# A minibinder on the helical face of FlgN

The surface covered by this binder ran along the helices of the FlgN protein, where leucine, isoleucine, methionine and aromatic side chains lay among asparagines and acidic residues. Against it sat a 67-residue minibinder, which met the target with two helices.

The target sequence: MTAKKFPQVLRDLEELERITEKKIQAVLGRKSAELVDLLQEQIDPMYRINAEIFEIAAMTEEERAELASHITRWANREEYLGNLLEEHLGYIAYLKALVGIKPDQRTGLDIGV

The starting binder: MRERLEAIRREAARLFPEFAPRIEALEESGAGSRELERALGRFLAILYRAYTDIIADIIDEVFEEDD

Here is the predicted structure of the unmutated complex.
């Protein structure tokens, strides 16, 4: 019974990794609706992993290490995505300032464009 | 889209109160590896940020759509 949890958790972690790569592509392509769909899609694998991964008493040390490796790889890609979003948000804020969308952030100096 | 993002955040947030105590219990029991415990803590922190901070930023700054 519990020995079957490792393949399921591994598949769900691989699904999260795939979803994260799609989220990265959606941000790069400025596809906000797709990003939102992916955030929704990610929820079910999250719940399954939460239900399954804490049954580690049935897992070997090798299996636990493999899960940790997959989580770490996923986390690295999520951190890249977070940095990409911060950079993207900074670019959008700059464009808004350039066209005057945020006038209360200006001190009366006309940056003028 | 704002309503949709708020619903997504609420659904995801139900996970976080359950996840953190489970990580703590794993650490107290000694049943997990140190590497897996660190990975799970990072997993939780990333998901929490994604569904709280990043969603708010997306709504207001980058991918705006009115509901």
């Amino acid at each position: 019974m519990t020995a079957k949890k490792f393949p399921q958790v591994l598949r769900d972690l691989e699904e999260l990794e795939r979803i994260t790569e799609k989220k990265i592509q959606a941000v790069l392509g400025r596809k906000s609706a797709e990003l939102v769909d992916l955030l929704q899609e990610q929820i079910d694998p999250m719940y399954r992993i939460n239900a399954e991964i804490f049954e580690i008493a049935a897992m070997t040390e090798e299996e636990r290490a493999e899960l940790a490796s997959h989580i770490t790889r996923w986390a690295n890609r999520e951190e890249y995505l977070g940095n990409l979003l911060e950079e993207h948000l900074g670019y959008i804020a700059y464009l808004k300032a350039l066209v005057g969308i945020k006038p209360d952030q200006r001190t009366g100096l006309d940056i003028g464009v | 889209m704002r309503e949709r993002l708020e619903a997504i955040r609420r659904e995801a947030a139900r996970l976080f109160p359950e996840f953190a105590p489970r990580i703590e219990a794993l650490e107290e029991s000694g049943a997990g590896s140190r590497e897996l415990e660190r990975a799970l803590g990072r997993f939780l922190a990333i998901l929490y940020r994604a569904y709280t901070d990043i969603i708010a930023d997306i709504i207001d700054e980058v991918f705006e759509e009115d509901d």

Every structure and every shift in binding came from computation, and none was checked by experiment. Each candidate was built on the best design up to that point, called the parent, and compared with it. All mutations were in the binder.

## The second helix at target Trp74, the first at target Ile43

What p.Arg42Ile and p.Ile46Met produced together was weaker predicted binding. In the parent's second helix, Arg42 had made a hydrogen bond to target Asn76 and a salt bridge to Glu79, while binder Ile46 rested on target Trp74, Ala75 and Glu78. The candidate could not be placed reliably. Isoleucine cannot supply those polar bonds, which may have mattered, but the mutations were not separated. The parent stayed.

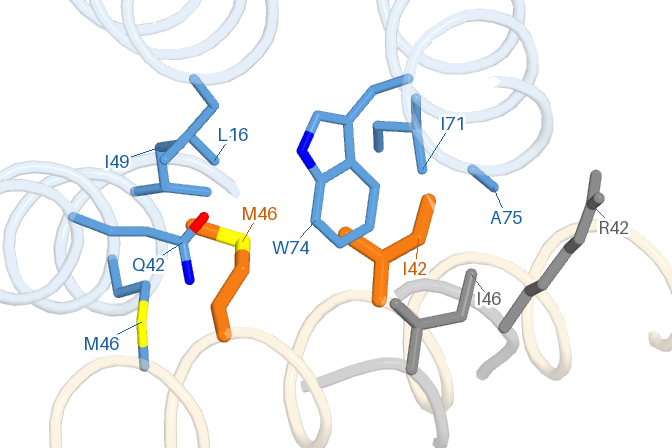
Mutations p.Arg42Ile and p.Ile46Met laid onto the parent's pose near target Ile71, Trp74 and Ala75, with old side chains gray, new ones orange and target residues blue. Throughout, dashed lines are the polar contacts of just the one model drawn; a bond that most other predictions lack is treated as absent in the text.

When the binder carried p.Ala12Gln and p.Tyr48His, its predicted affinity rose. Ala12, in the binder's first helix, had sat against target Ile43, and the longer glutamine only grazed target Leu39, Gln42 and Ile43. Binder position 48 had no lasting contact before or after. Elsewhere, binder Leu36 reached target Ile56 and binder Tyr51 reached target Gly82 and Leu85, while other contacts lapsed. The local contacts did not explain the gain. This candidate became the parent.

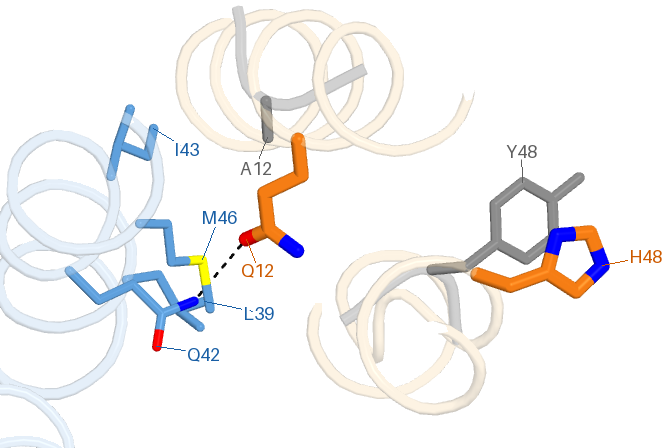
Mutations p.Ala12Gln and p.Tyr48His, with target Leu39, Gln42, Ile43 and Met46.

The result to note for p.Ile8Asp with p.Arg14Leu was much weaker computed affinity. Binder Ile8 had nestled against target Leu39, Gln40 and Ile43, whereas binder Arg14 merely brushed target Tyr47. No dependable arrangement emerged. Burying a carboxylate in a greasy patch was a plausible cost, and the pair was dropped.

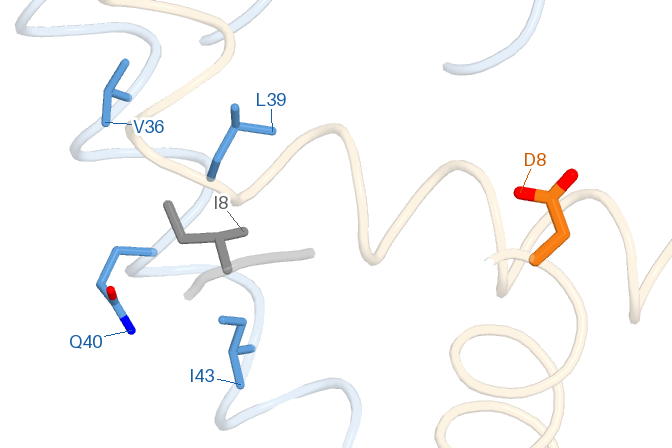
Mutation p.Ile8Asp laid onto the parent's pose, with target Val36, Leu39, Gln40 and Ile43.

In the modelled complex, p.Phe43Ala was an affinity-reducing change. The ring had extended from the binder's second helix to target Leu16, Ile49, Ile71 and Trp74. With alanine, the binder's position became uncertain, probably because a methyl group could not fill that hydrophobic space. Phenylalanine was retained.

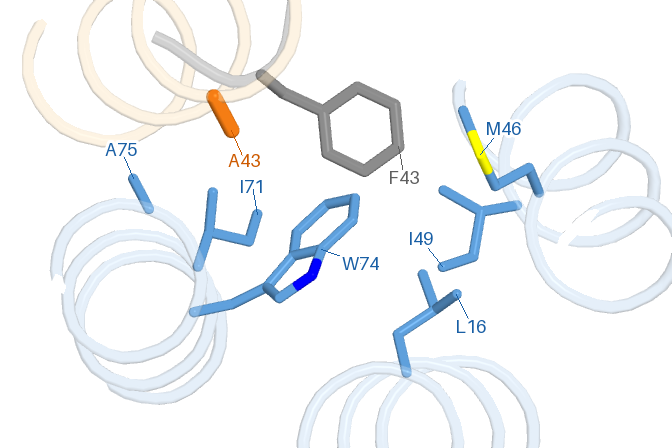
Mutation p.Phe43Ala among target Leu16, Ile49, Ile71 and Trp74.

## The target's acidic stretch and its neighbours

What p.Arg49Leu and p.Glu64Leu produced was far weaker predicted binding. In the second helix, binder Arg49 had formed a salt bridge with target Glu86, while binder Glu64 had no regular partner in this parent. The candidate gave no trustworthy structure, so the loss of charge pairing remained only a likely explanation. Neither mutation was kept.

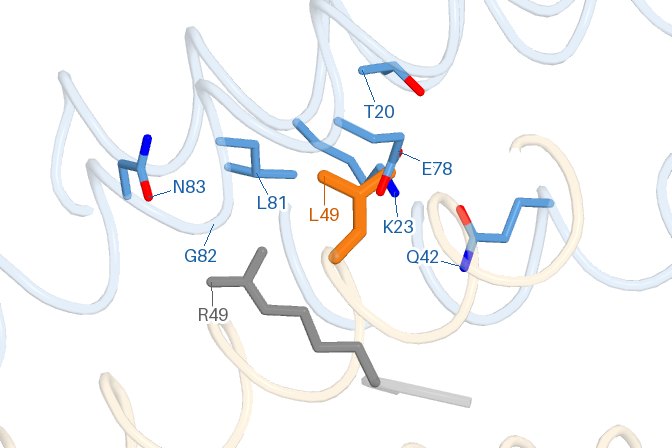
Mutation p.Arg49Leu laid onto the parent's pose, near target Glu78, Leu81, Gly82 and Asn83.

With p.Ala50Asn and p.Phe63Leu in the binder, its expected affinity went up. Binder Ala50 had made no consistent contact, but asparagine hydrogen-bonded to both the backbone and side chain of target Glu78. Binder position 63 stayed clear of the target with either residue. An amide donating bonds to this acidic site seemed the likelier contributor, although it was never tested alone. Both mutations passed into the new parent.

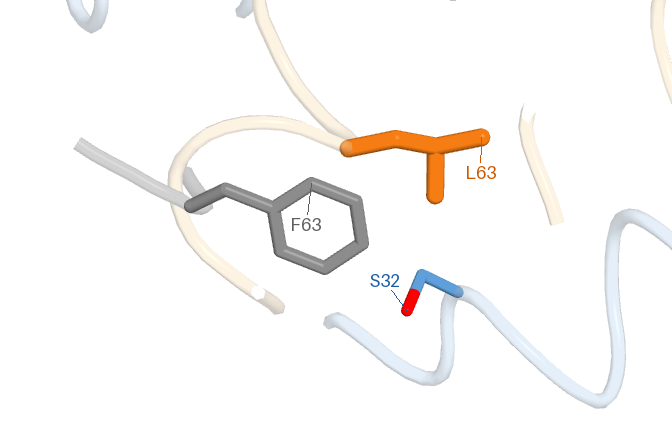
Mutation p.Phe63Leu near target Ser32, with the old binder laid onto the new pose.

As for p.Leu40Asn with p.Asn50Arg, the pair sharply weakened predicted affinity. Binder Leu40 had lain against target Ile53 and Ile71, and binder Asn50 had held target Glu78. The new contacts could not be read with confidence. A polar amide may have suited the isoleucines poorly, and arginine, despite its complementary charge, may have been too long. The parent stood.

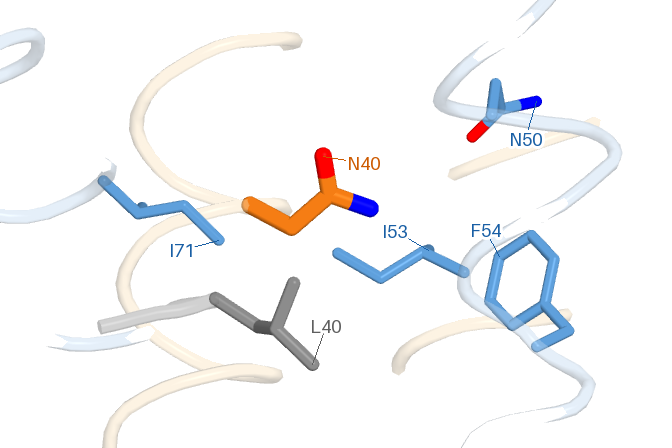
Mutation p.Leu40Asn, with target Asn50, Ile53, Phe54 and Ile71.

## Around target Asn50 and along the first helix

For the modelled complex, p.Phe19Gln with p.Ile46His was a strongly affinity-reducing change. Binder Phe19 had covered target Asn50 and Phe54, but glutamine scarcely reached that asparagine. Histidine kept the isoleucine's contacts with target Trp74, Ala75, Glu78 and Glu79, though binder Asn50 lost its backbone bond to target Glu78. The missing phenyl ring was the more visible suspect. Both mutations were discarded.

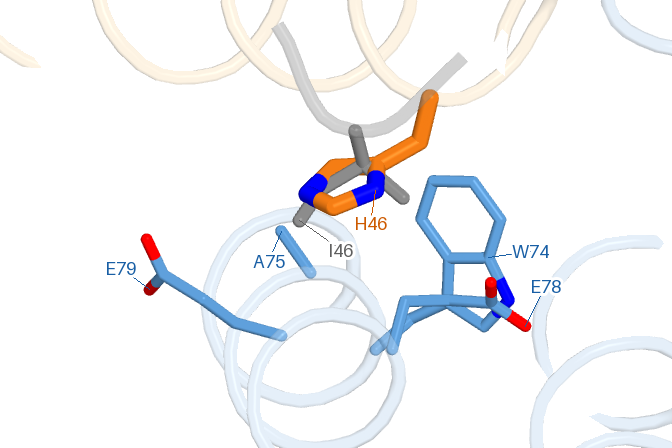
Mutation p.Ile46His against target Trp74, Ala75, Glu78 and Glu79.

What p.Glu18Ser and p.Arg22Lys produced was tighter predicted binding. Both first-helix positions preserved their hydrogen bonds to target Asn50. Arginine had leaned on target Phe54, and lysine lay along target Asn50 and Ile53 as well. Binder Phe16 and Phe43 also gained contact with target Met46. The slimmer side chains perhaps let the helices settle closer. This candidate took over as parent.

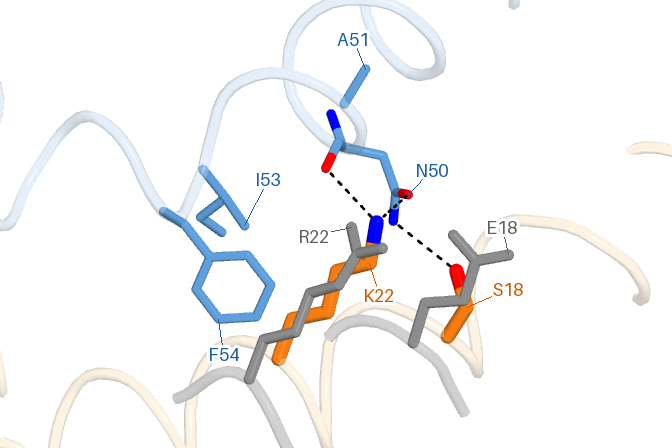
Mutations p.Arg22Lys and p.Glu18Ser, with target Asn50, Ala51, Ile53 and Phe54.

When the binder carried p.Ser18Asn and p.Phe19Leu, its computed affinity fell steeply. Binder Ser18 had hydrogen-bonded to target Asn50, and binder Phe19 had fitted among target Met46, Ile49, Asn50 and Ile53. Each replacement only skimmed target Asn50. Leucine is hydrophobic too, so the lost packing suggested that size and shape counted here. The parent was unchanged.

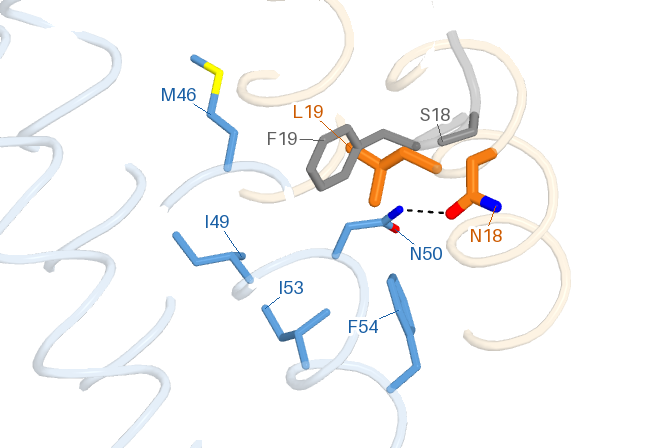
Mutations p.Phe19Leu and p.Ser18Asn, with target Met46, Ile49, Asn50 and Ile53.

The note on p.Met1Tyr with p.Leu36Met was that it weakened predicted affinity. At the binder's N-terminus, tyrosine kept target Ala33 but let go of Val36. In the second helix, methionine kept target Arg64 and Ala68 and added Leu67. Binder Tyr51 also slipped off target Leu39. These mixed changes singled out no cause, and the pair was set aside.

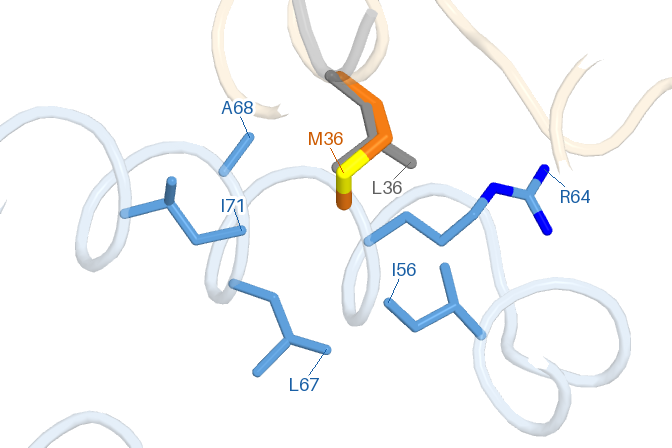
Mutation p.Leu36Met near target Arg64, Leu67 and Ala68.

In the computed complex, p.Leu15Gln with p.Glu61Thr reduced affinity greatly. Binder Leu15 had spanned target Met46, Tyr47 and Asn50, of which glutamine kept only Tyr47, and binder Phe16 and Phe19 lost target Met46 too. Near the end of the second helix, threonine traded a salt bridge with target Lys96 for a backbone hydrogen bond and wider packing. Either the loosened hydrophobic cluster or the missing charge could have been responsible. Neither mutation went forward.

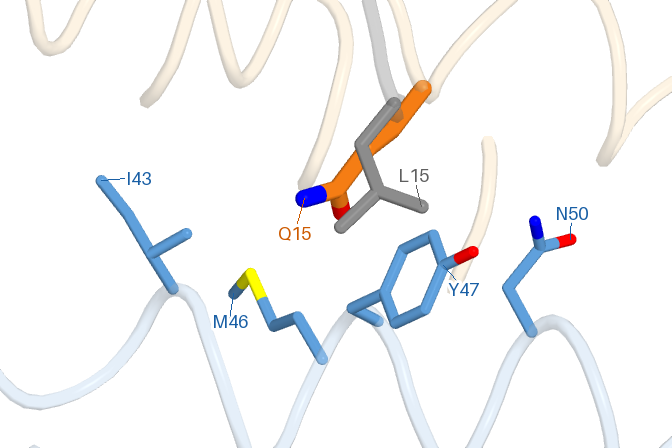
Mutation p.Leu15Gln, with target Ile43, Met46, Tyr47 and Asn50.

What p.Lys22Tyr produced on its own was weaker modelled binding. The ring still touched target Asn50, Ile53 and Phe54, but the hydrogen bonds to that asparagine's side chain and backbone disappeared. Arginine and lysine had both made them, suggesting that this position needed a flexible donor as well as packing. Lysine stayed.

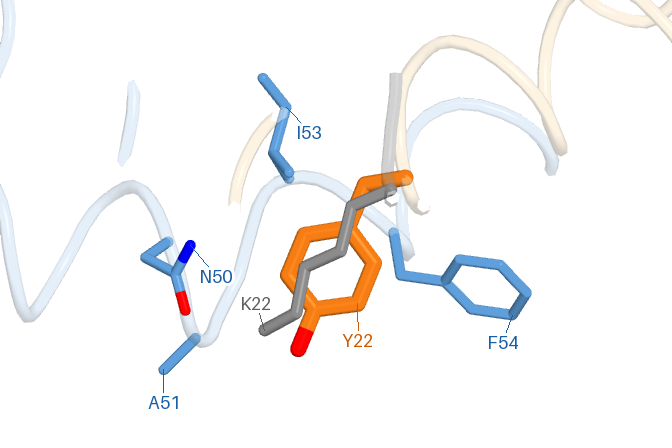
Mutation p.Lys22Tyr beside target Asn50, Ala51, Ile53 and Phe54.

## The hydrophobic centre and its flanks

Once the binder carried p.Leu36Gln and p.Phe43Asn, its predicted affinity dropped a long way. Binder Leu36 had rested on target Arg64 and Ala68, and binder Phe43 on target Met46, Ile71 and Trp74. No convincing placement was found. Losing nonpolar surface was the probable cause, in line with the earlier alanine at binder position 43. The parent remained.

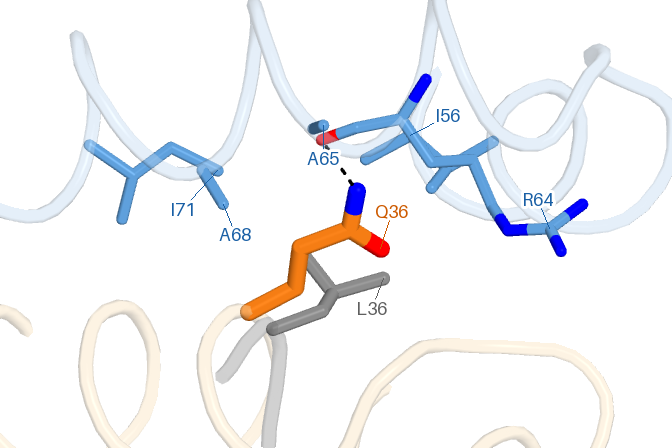
Mutation p.Leu36Gln, with target Ile56, Arg64, Ala68 and Ile71.

As for p.Ile46Phe with p.Tyr51Trp, computed affinity was much reduced. Binder Tyr51 had hydrogen-bonded to target Lys23 and Glu78 while touching Leu39 and Gln42. Tryptophan lost those bonds and lay on target Gly82 and Leu85 instead. Phenylalanine gained target Met46 but gave up Ala75 and Glu79. The missing hydroxyl and the added bulk may both have contributed, and the pair was rejected.

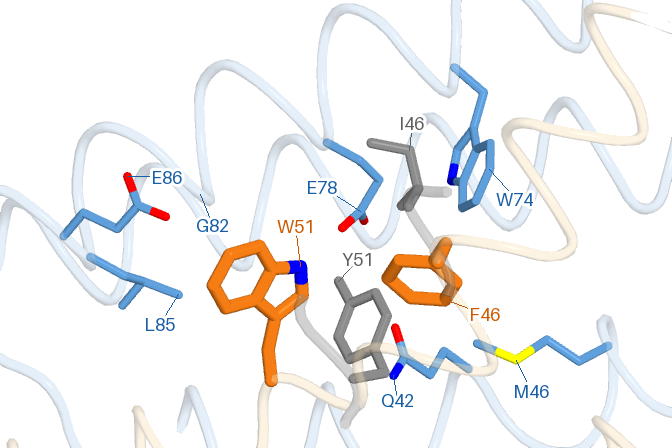
Mutations p.Ile46Phe and p.Tyr51Trp, with target Gln42, Met46, Trp74, Glu78, Gly82 and Leu85.

For the binder on its target, p.Ile8Leu was predicted to be an affinity-enhancing change. Isoleucine had touched target Leu39 and Gln40, whereas leucine touched target Leu39 and Ile43. Binder Phe16 also reached target Ile43, as binder Glu11 left it. Moving the side chain's branch outward apparently gave a better hydrophobic fit. This candidate became the parent.

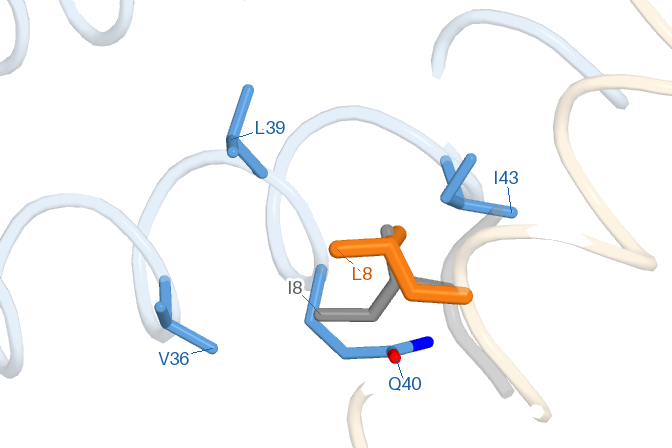
Mutation p.Ile8Leu against target Val36, Leu39, Gln40 and Ile43.

What p.Phe19Ala and p.Leu36Phe produced was much weaker predicted binding. Alanine held none of the ring's contacts with target Met46, Ile49, Asn50 and Ile53. The new binder Phe36 kept target Arg64 but exchanged Ala68 for Ile56 and Ala57. The whole binder shifted, and its Leu8 and Leu15 lost contacts, as though an anchor had been removed. Both mutations were left behind.

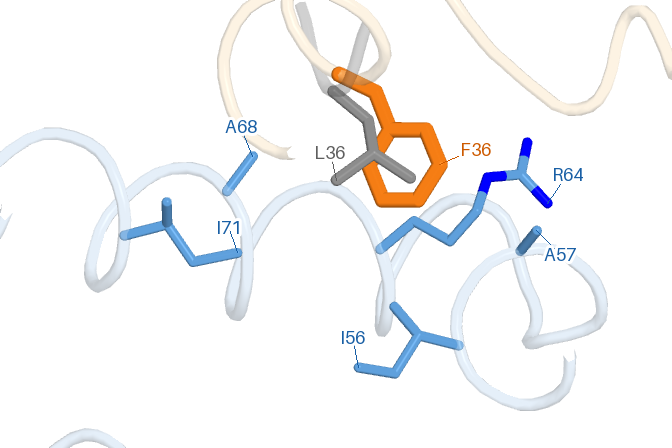
Mutation p.Leu36Phe, with target Ile56, Ala57, Arg64 and Ala68.

When the binder carried p.Ile46Tyr and p.Arg49His, its expected affinity fell. Tyrosine preserved the isoleucine's packing and added a hydrogen bond to target Glu79. Binder Arg49 had engaged the backbone of target Glu79, along with Gly82, Asn83 and Glu86, but histidine offered just a hydrogen bond to Glu86 in place of the salt bridge. Losing that network probably outweighed the new bond. The parent was kept.

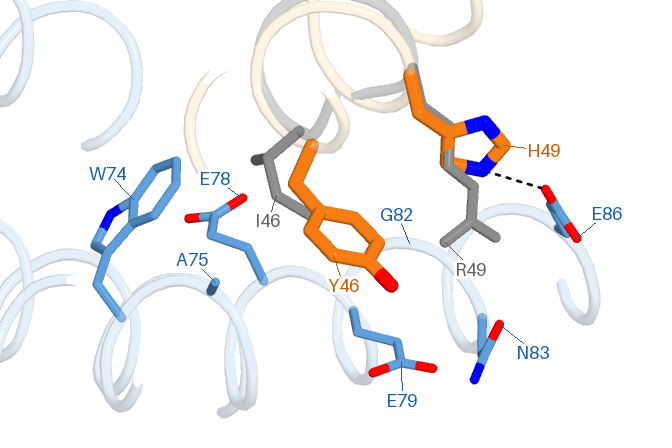
Mutations p.Ile46Tyr and p.Arg49His, with target Trp74, Glu79, Asn83 and Glu86.

## The whole interface

The best design carried p.Ile8Leu, p.Ala12Gln, p.Glu18Ser, p.Arg22Lys, p.Tyr48His, p.Ala50Asn and p.Phe63Leu. It was predicted to bind far better than the starting binder, with a confidently modelled interface.

Its sequence: MRERLEALRREQARLFPSFAPKIEALEESGAGSRELERALGRFLAILHRNYTDIIADIIDEVLEEDD

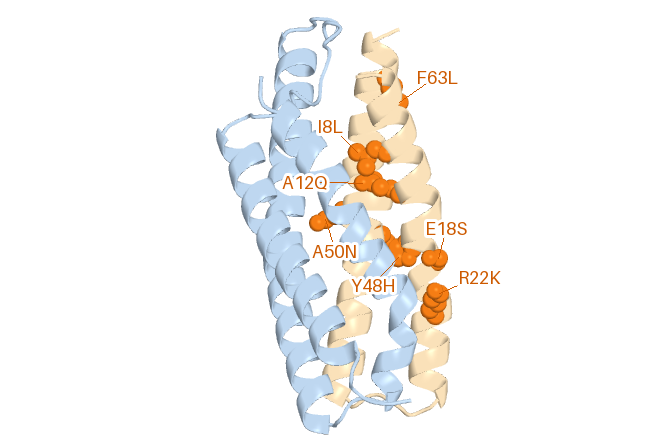
The final complex, with the target pale blue, the binder pale orange and side chains that differ from the start as orange spheres.

The predictions favored a closely fitted hydrophobic centre. On the binder's first helix, that meant Leu8 against target Leu39 and Ile43, with binder Leu15 and Phe19 around target Met46. On its second helix, it meant the large ring of Phe43 beside target Ile71 and Trp74, and isoleucine at binder position 46.

Around that centre, they favored hydrogen-bond donors of suitable reach: binder Ser18 and Lys22 for target Asn50, binder Asn50 and Tyr51 for target Glu78, and the positive binder Arg42 and Arg49 for target Glu79 and Glu86. Only binder positions 8, 22 and 43 were changed alone, so the other preferences were inferred from paired mutations and contacts.

The predictions disfavored shrinking the central rings, putting polar groups into the nonpolar patches, removing the arginines that faced the acidic stretch, and trading established hydrogen bonds for aromatic bulk.